Designing a small helical binder for an AcrR-family regulator

A tyrosine flanked by a histidine and a phenylalanine forms an aromatic landmark on the target, an AcrR-family DNA-binding transcriptional regulator from Nonomuraea maritima. Its ring offers a surface for packing, and its hydroxyl can form hydrogen bonds.

The target sequence, which may be one domain of the protein, is: MAAALELFGARDPEDVSIDDVASAAGASRALVYHYFGGKQELYVAALRSAALQLESRLQAQGGGRALDELAAGLQRYFDFVEEHAAGFAALLRGGPANRTGEVGEIVDGVRLRLTRLVQKQMGVEEAGPALRTTLRSWIACVEAAGLDWLEHRDVDRPALERMLVDQMVALLGVAAAHDPGVARLVERLA

The starting design, a 66-residue minibinder with three helices, is: SPSEEFLLIYYAFLERKLAGMSEEERRRELNERIRSLRELIADPSNSENDKRIAREMIKILEGFLR

Folding the sequences together gives this model.
């Protein structure tokens, strides 16, 4: 996964050859081409593999306080970002080769699953519109922070993770002023 | 390892390829791919490394049949 995605994340998919991918994966060109059918299908498969691995890393054991579980999830998220930088970048940007819409579906699916995971960690079975919007916005902040961190590497990772937890608390506080359900949630999390 | 990563990508490829197929279509697709990989393994002109990877790909395909 990392070897193939590092090539696609570092270059436009049009610039990556089947030979480059085969070499990186330790497989012959014939094996890669015959069983994947082409460069676009390989790229989509690599993104799906990255999405599956991210989801697997984020599975929580439960049993902790909600904000502690959120912090632990962010740590695992940034472990993935650090270990799979090219795959992470490809997932979030959808890659320049989003020609079939399949890449968008993969990315949207990941965002939805992350939103649901955070909602579950907060003990919320069904989010009203204010909470839903807040969680979706926070996920976008986490994504942007990850990409910025990869580009600059000038914020200490634990400090960035703490800032993102503080951002969630702040966003919930804003939403609480507009929605009594969120206000009750904030009180329960405190 | 690179070959383990390649096999994970192959797994993800198969999940997408098989999505939307009937159970009969899925079994036909999987069996056809297994047959093709067995032919690759039996062909002495193919490298031992490709044959090794092909054997692992067959294990993945067989997993989807169960």
């Amino acid at each position: 996964m990392a070897a193939a995605l590092e090539l696609f994340g570092a270059r436009d998919p049009e610039d990556v050859s089947i030979d480059d991918v085969a070499s990186a994966a330790g497989a012959s060109r014939a094996l890669v081409y015959h069983y994947f059918g082409g460069k676009q299908e390989l790229y989509v498969a690599a993104l799906r593999s990255a999405a599956l691995q991210l989801e697997s890393r984020l599975q929580a054991q439960g049993g902790g306080r909600a904000l502690d579980e959120l912090a632990a999830g962010l740590q695992r998220y940034f472990d993935f970002v650090e270990e799979h930088a090219a795959g992470f970048a490809a997932l979030l940007r959808g890659g320049p080769a989003n020609r079939t819409g399949e890449v968008g579906e993969i990315v949207d699916g990941v965002r939805l699953r992350l939103t649901r995971l955070v909602q579950k960690q907060m003990g919320v079975e069904e989010a009203g519109p204010a909470l839903r919007t807040t969680l979706r916005s926070w996920i976008a902040c986490v994504e942007a922070a990850g990409l910025d961190w990869l580009e600059h590497r000038d914020v200490d990772r634990p400090a960035l993770e703490r800032m993102l937890v503080d951002q969630m608390v702040a966003l919930l506080g804003v939403a609480a002023a507009h929605d009594p359900g969120v206000a009750r949630l904030v009180e329960r999390l405190a | 390892s690179p070959s383990e990563e390649f096999l994970l990508i192959y797994y993800a490829f198969l999940e997408r390829k098989l999505a939307g197929m009937s159970e009969e279509e899925r079994r036909r697709e999987l069996n056809e791919r297994i047959r093709s990989l067995r032919e690759l393994i039996a062909d002495p002109s193919n490298s031992e490394n490709d044959k090794r990877i092909a054997r692992e790909m067959i294990k993945i395909l067989e997993g989807f049949l169960r």

The landmark is target Tyr35. All structures and outcomes here are computer predictions, not measurements. Each variant is made from the current lead, the best design so far, and compared with it, and every replacement is in the binder. The first lead is the starting design, which the model cannot place reliably on the target.

Variant 1. S3Q lengthens a small polar side chain near the start of helix 1, where binder Ser3 has no established contact. Computed binding stays about the same. The pose remains uncertain, so the longer amide has no identifiable partner, and the lead is unchanged.

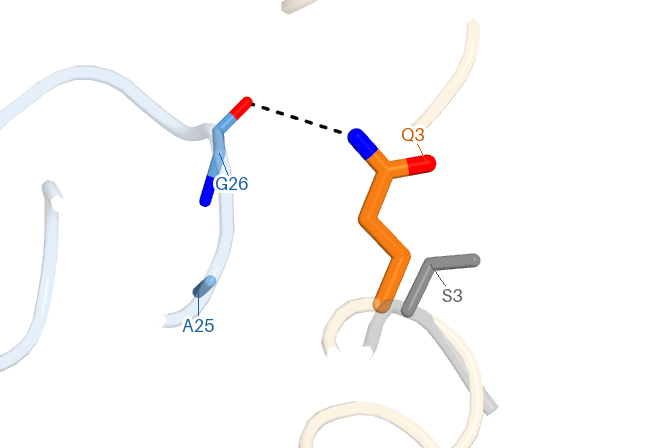
S3Q near target Ala25 and Gly26, with the old side chain in gray, the new one in orange and target residues in blue. Each close-up shows one of several predicted models, with close polar atoms joined by dashes; only those that persist from model to model count as bonds in the text.

Variant 2. S36L puts a hydrophobic side chain in helix 2 in place of binder Ser36, whose partners are unknown. The variant is expected to be a weaker binder and is set aside. It has no dependable pose either, so contacts cannot explain the loss.

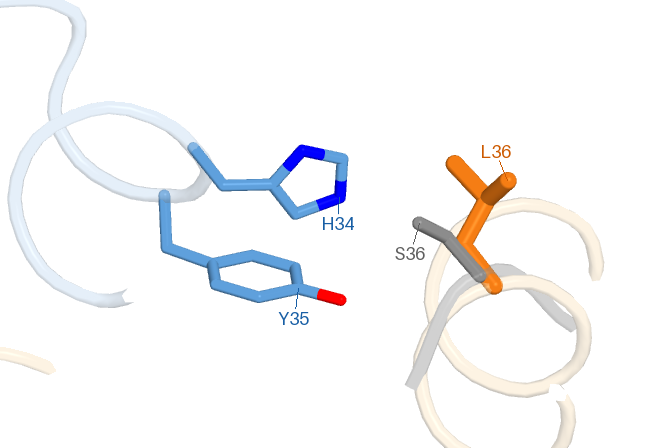
S36L with target His34 and Tyr35.

Variant 3. A12E exchanges the methyl group of binder Ala12, in helix 1 and without a known contact, for an acidic side chain. The predicted effect is negative, and the alanine stays. Extra bulk or charge may be unwelcome here, though the placement is too uncertain to say which.

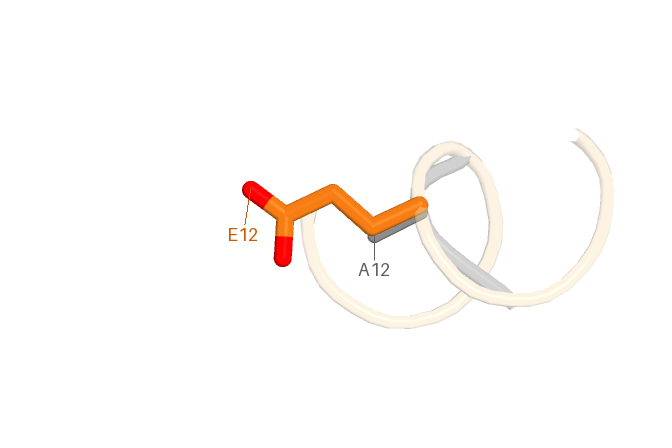
A12E, with the old binder laid onto the new pose and no target residue near enough to be drawn.

Variant 4. E5I+L8R+F13G alters helix 1 by removing an acid, adding a base and deleting an aromatic ring. None of the old residues has a defined partner. Computed binding goes down, and the set is dropped. Glycine tends to destabilize helices, which could contribute, but the three effects cannot be separated.

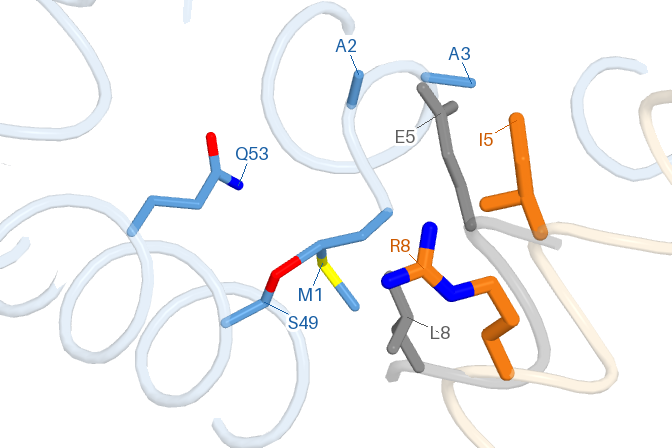
E5I and L8R with target Met1, Ala2, Ala3, Ser49 and Gln53.

Variant 5. F13N changes binder Phe13 alone, giving a small amide in place of a ring with no assigned contact. This is a poorer predicted binder, so the phenylalanine remains. No reliable pose emerges. Asparagine is a weak helix former and offers little nonpolar surface, either of which might matter.

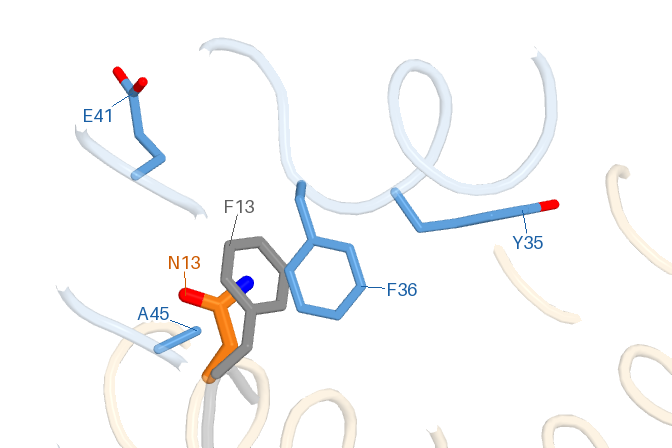
F13N with target Tyr35, Phe36, Glu41 and Ala45.

Variant 6. L8N brings the same amide to binder Leu8, another helix 1 residue whose contacts are unresolved. The predicted effect is neutral, and the lead stands. The complex is still undefined, but the result suggests that the leucine side chain contributes little in this design.

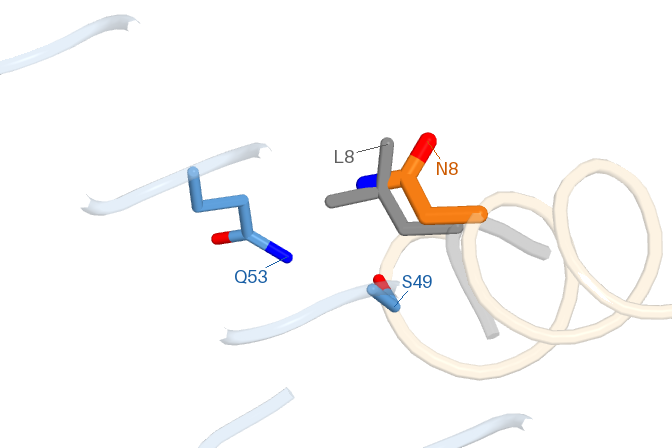
L8N with target Ser49 and Gln53.

Variant 7. E5A trims binder Glu5, which has no known partner in the lead, to a methyl group. Computed binding hardly moves, and the replacement is not kept. Removing this charge does not help the binder find a settled position.

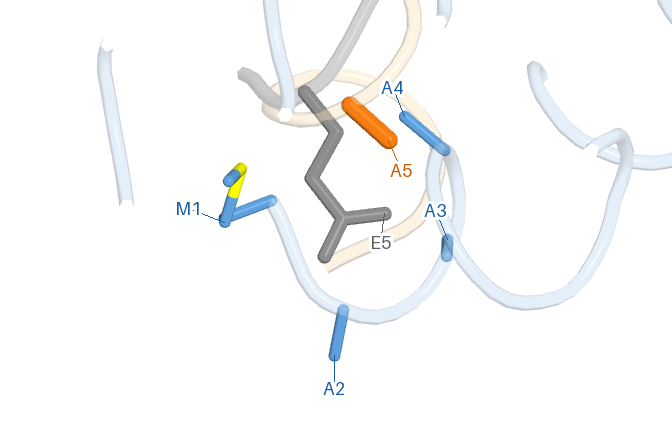
E5A with target Met1, Ala2, Ala3 and Ala4.

Variant 8. I9A shortens binder Ile9, a branched hydrophobic residue in helix 1 with no contact yet established. The variant is expected to be a weaker binder, and the isoleucine is retained. Since alanine suits helices well, lost nonpolar bulk is a plausible cause, although no trustworthy pose confirms it.

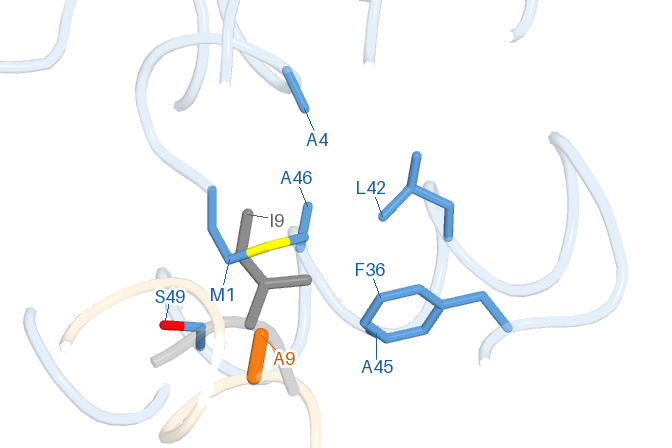
I9A with target Met1, Ala4, Phe36, Leu42, Ala45, Ala46 and Ser49.

Variant 9. E15D+R16K+M57K makes two charge-preserving swaps in helix 1 and turns a methionine in helix 3 into a lysine. What the old residues touch is unknown. The predicted effect is negative, so none is carried forward. The binder is still not placed reliably, and no single replacement can be blamed.

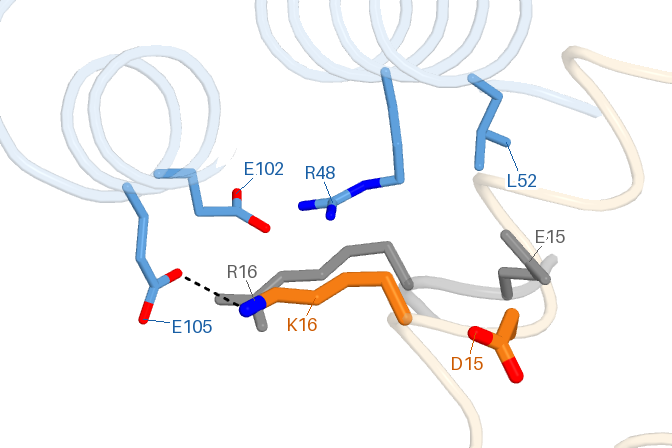
R16K and E15D with target Arg48, Leu52, Glu102 and Glu105.

Variant 10. F6W+F13I+R16Y rearranges the large side chains of helix 1, enlarging one ring, removing another and adding a third. Binder Phe6, Phe13 and Arg16 all lack defined partners. Computed binding goes down, and the lead holds. Tryptophan may be too bulky at position 6, but this combination does not isolate it and gives no dependable pose.

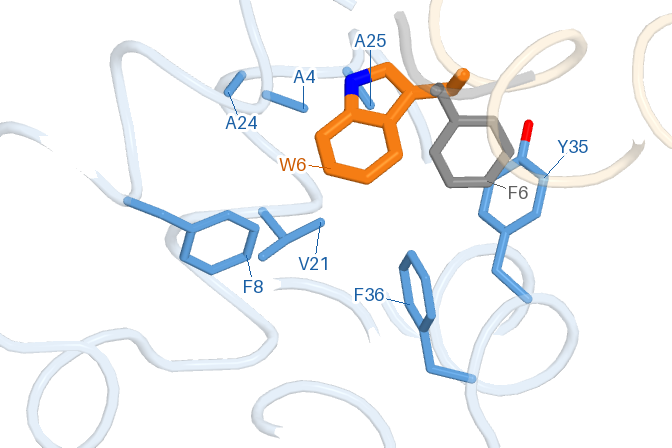
F6W with target Ala4, Phe8, Val21, Ala24, Ala25, Tyr35 and Phe36.

Variant 11. L37I moves the branch point of binder Leu37, a helix 2 residue with no assigned contact, while preserving its size and hydrophobicity. The variant is neither a better nor a poorer predicted binder and is not adopted. Such similar chemistry may simply change too little, and the pose stays unresolved.

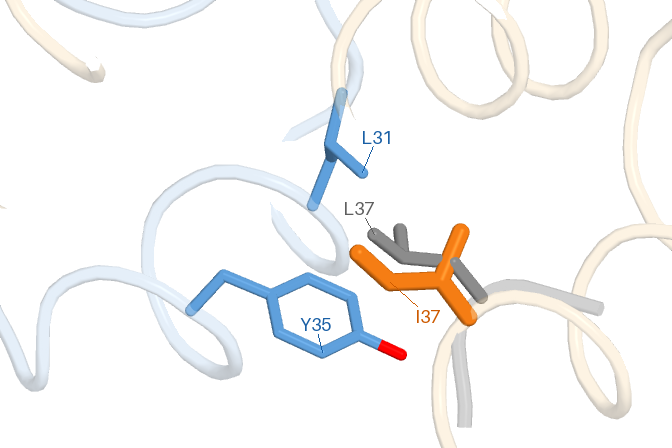
L37I with target Leu31 and Tyr35.

Variant 12. E5I+L37F+D50Q touches all three helices, removing two acids and introducing a ring. Binder Glu5, Leu37 and Asp50 have no established contacts. The result is expected to be a weaker binder and is discarded. E5I has now appeared in two unfavorable sets, but never alone, so the cause remains open.

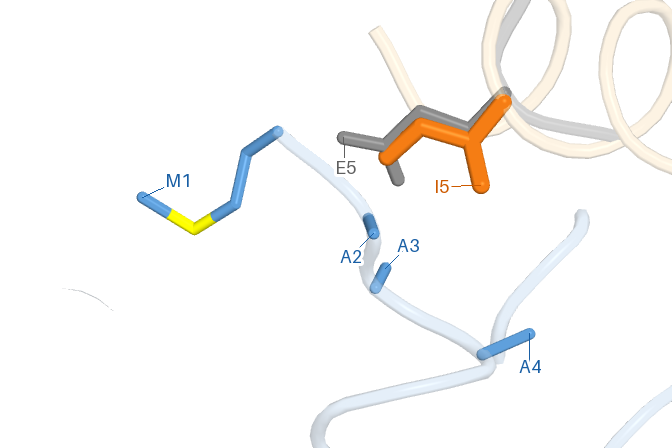
E5I with target Met1, Ala2, Ala3 and Ala4.

Variant 13. L8F+L40F+D50A enlarges leucines in helices 1 and 2 and shortens an aspartate in helix 3, all without known partners. The predicted effect is negative, leaving the starting design as the current lead. The extra nonpolar surface produces no settled complex, and contacts offer no explanation for the decline.

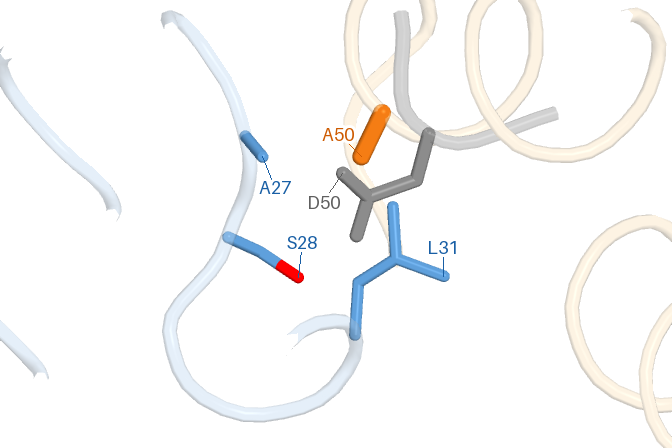
D50A with target Ala27, Ser28 and Leu31.

Variant 14. F6L+R16K+D43N shrinks a hydrophobic residue and swaps one base for another in helix 1, and neutralizes an acid in a loop. Binder Phe6, Arg16 and Asp43 have no defined contacts. Computed binding goes up by a large margin, and this variant becomes the current lead. There is now a credible pose. Binder Leu6 rests against target Ala25 and Phe36, while Lys16 lies against target Arg48 and forms a salt bridge with Glu102. Binder Asn43 has no consistent contact. Leucine may fit beside the target's ring more easily than phenylalanine does, but no replacement can take the credit alone. R16K was also part of the unfavorable variant 9, so it does not guarantee a gain.

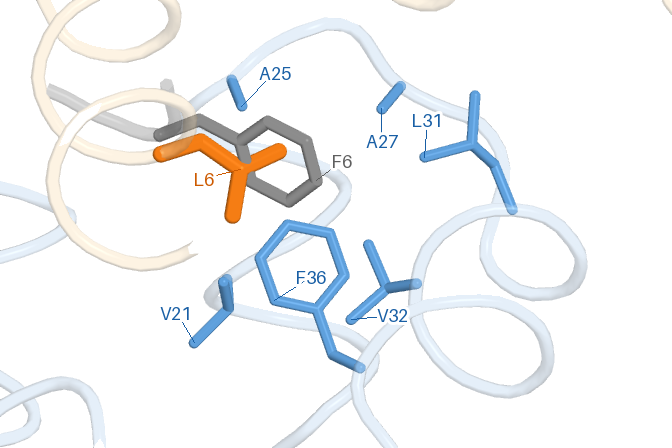
F6L with target Val21, Ala25, Ala27, Leu31, Val32 and Phe36.

Variant 15. L37D puts a short acid in helix 2, where binder Leu37 packs against target Tyr35. This is a better predicted binder and takes over as the current lead. Asp37 keeps the contact with Tyr35 and adds hydrogen bonds to both Tyr35 and His34. The likely reason for the gain is that these aromatic residues carry polar groups, which a carboxylate can engage and leucine or isoleucine cannot. Helix 1 adjusts too. Binder Glu5 gains packing against target Ala4 and a hydrogen bond to the backbone of Leu5. Binder Phe13 trades target Glu41 for Ala45, which binder Ala12 no longer touches. The salt bridge from binder Lys16 to target Glu102 disappears, suggesting that it is dispensable.

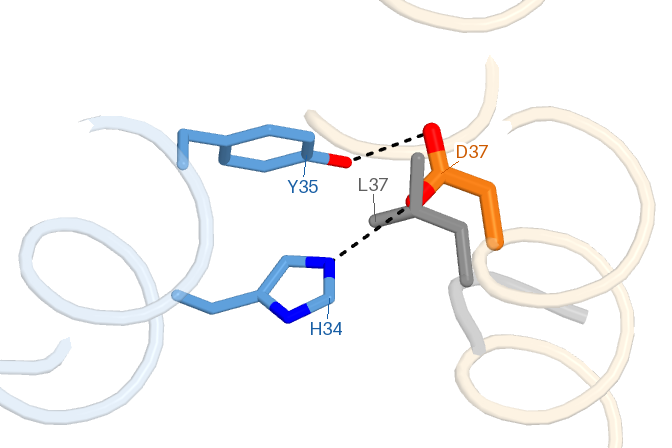
L37D with target His34 and Tyr35.

Variant 16. L8Y installs a large ring at binder Leu8, whose contact with target Ser49 is a backbone hydrogen bond. Computed binding is essentially unchanged, and the leucine stays. Tyr8 only grazes Ser49. Binder Glu5 picks up target Met1 but loses its bond to the Leu5 backbone, Leu40 reaches target His34, and Tyr11 leaves target Leu52. Together with L8N, this suggests that the side chain at position 8 matters little.

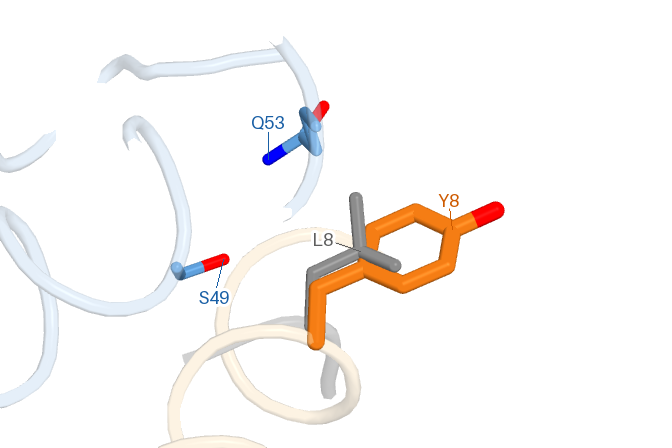
L8Y with target Ser49 and Gln53.

Variant 17. E5K+Y10F+A54M reverses a charge and removes a hydroxyl in helix 1, and lengthens a side chain in helix 3. In the lead, binder Glu5 lies against target Ala3 and Ala4 and hydrogen-bonds to the backbone of Ala4 and Leu5. Binder Tyr10 packs against target Tyr35 and Phe36, and Ala54 just brushes Tyr35. The predicted effect is neutral, so the set is not kept. Lys5 instead touches target Met1 and forms a salt bridge with Glu6. Phe10 keeps the same aromatic partners, and Met54 reaches target Leu31 and Tyr35. Elsewhere, binder Leu40 shifts from target Leu31 to His34, Asp50 gains packing against Ser28, and Pro2 loses Ala25. Gains and losses may offset one another, so new contacts need not mean stronger predicted binding.

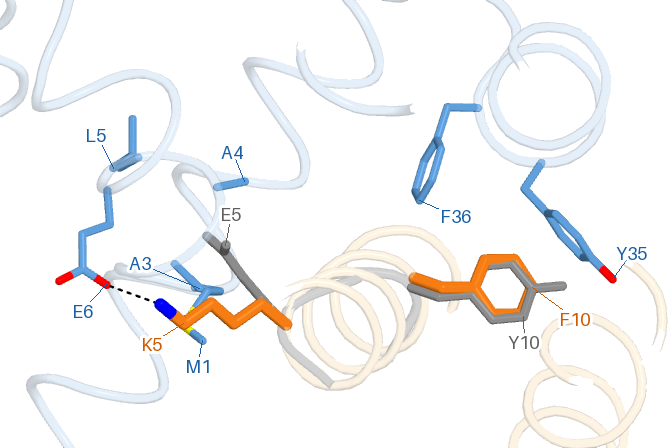
E5K and Y10F with target Met1, Ala3, Ala4, Leu5, Glu6, Tyr35 and Phe36.

Variant 18. F13Q places a flexible amide at binder Phe13, which packs against target Phe36 and Ala45. Computed binding holds roughly level, and the lead is retained. Gln13 keeps Ala45 but loses Phe36. Binder Glu5 gains target Met1 and gives up its bond to the Leu5 backbone, while Tyr11 and Ile53 lose target Leu52 and Ala27, respectively. The ring therefore seems optional in this lead. Glutamine is longer and more comfortable in a helix than the unfavorable asparagine of variant 5, but that was tested in the starting design, so the comparison is indirect.

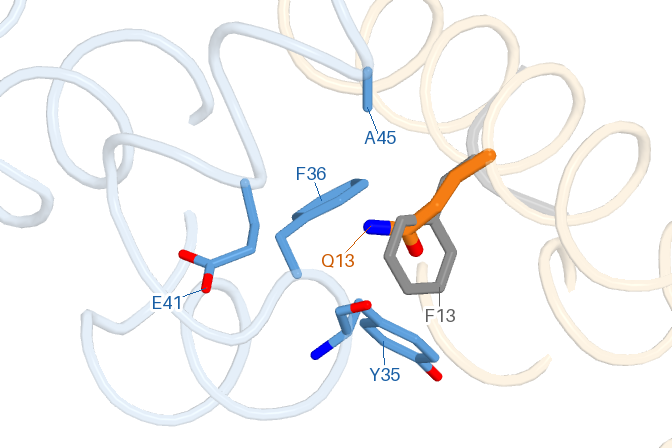
F13Q with target Tyr35, Phe36, Glu41 and Ala45.

The best design is variant 15, which carries F6L+R16K+L37D+D43N. It has a confidently modelled interface and is expected to be a far stronger binder than the starting design.

Its sequence is: SPSEELLLIYYAFLEKKLAGMSEEERRRELNERIRSDRELIANPSNSENDKRIAREMIKILEGFLR

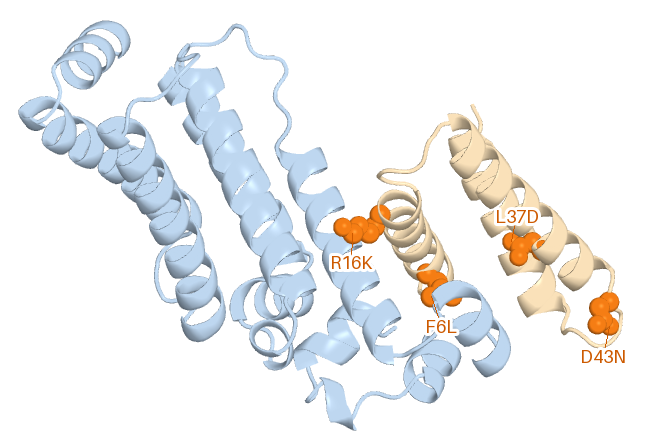
The whole final complex, with the target in pale blue, the binder in pale orange and side chains that differ from the start as orange spheres.

The predictions favor a binder that covers target Tyr35 and Phe36 with nonpolar side chains. In helix 1, Leu6 meets target Ala25 and Phe36, Ile9 meets Phe36, Ala45 and Ala46, and Tyr10 lies against both rings. This suggests medium-sized aliphatic residues at positions 6 and 9 and an aromatic one at 10, although the leucine was never tested alone. Binder Leu40, Ile53 and Met57 extend the cover over target Leu31, Ala27 and Tyr35.

At the edge of this patch, the predictions favor hydrogen-bonding side chains. The clearest case is Asp37, facing target His34 and Tyr35, the only single replacement that raises computed binding. In the model, binder Asp50 also bonds to target Ser28, and Asn49 to the backbone of Gly26. Positions 5 and 8 appear more tolerant, and position 13 accepts glutamine in the final design.

The replacements to avoid, judging from the less certain predictions on the starting design, are alanine at position 9, asparagine at 13, leucine at 36 and glutamate at 12. The last fits the final model, where a small Ala12 sits against target Arg48 and Ser49.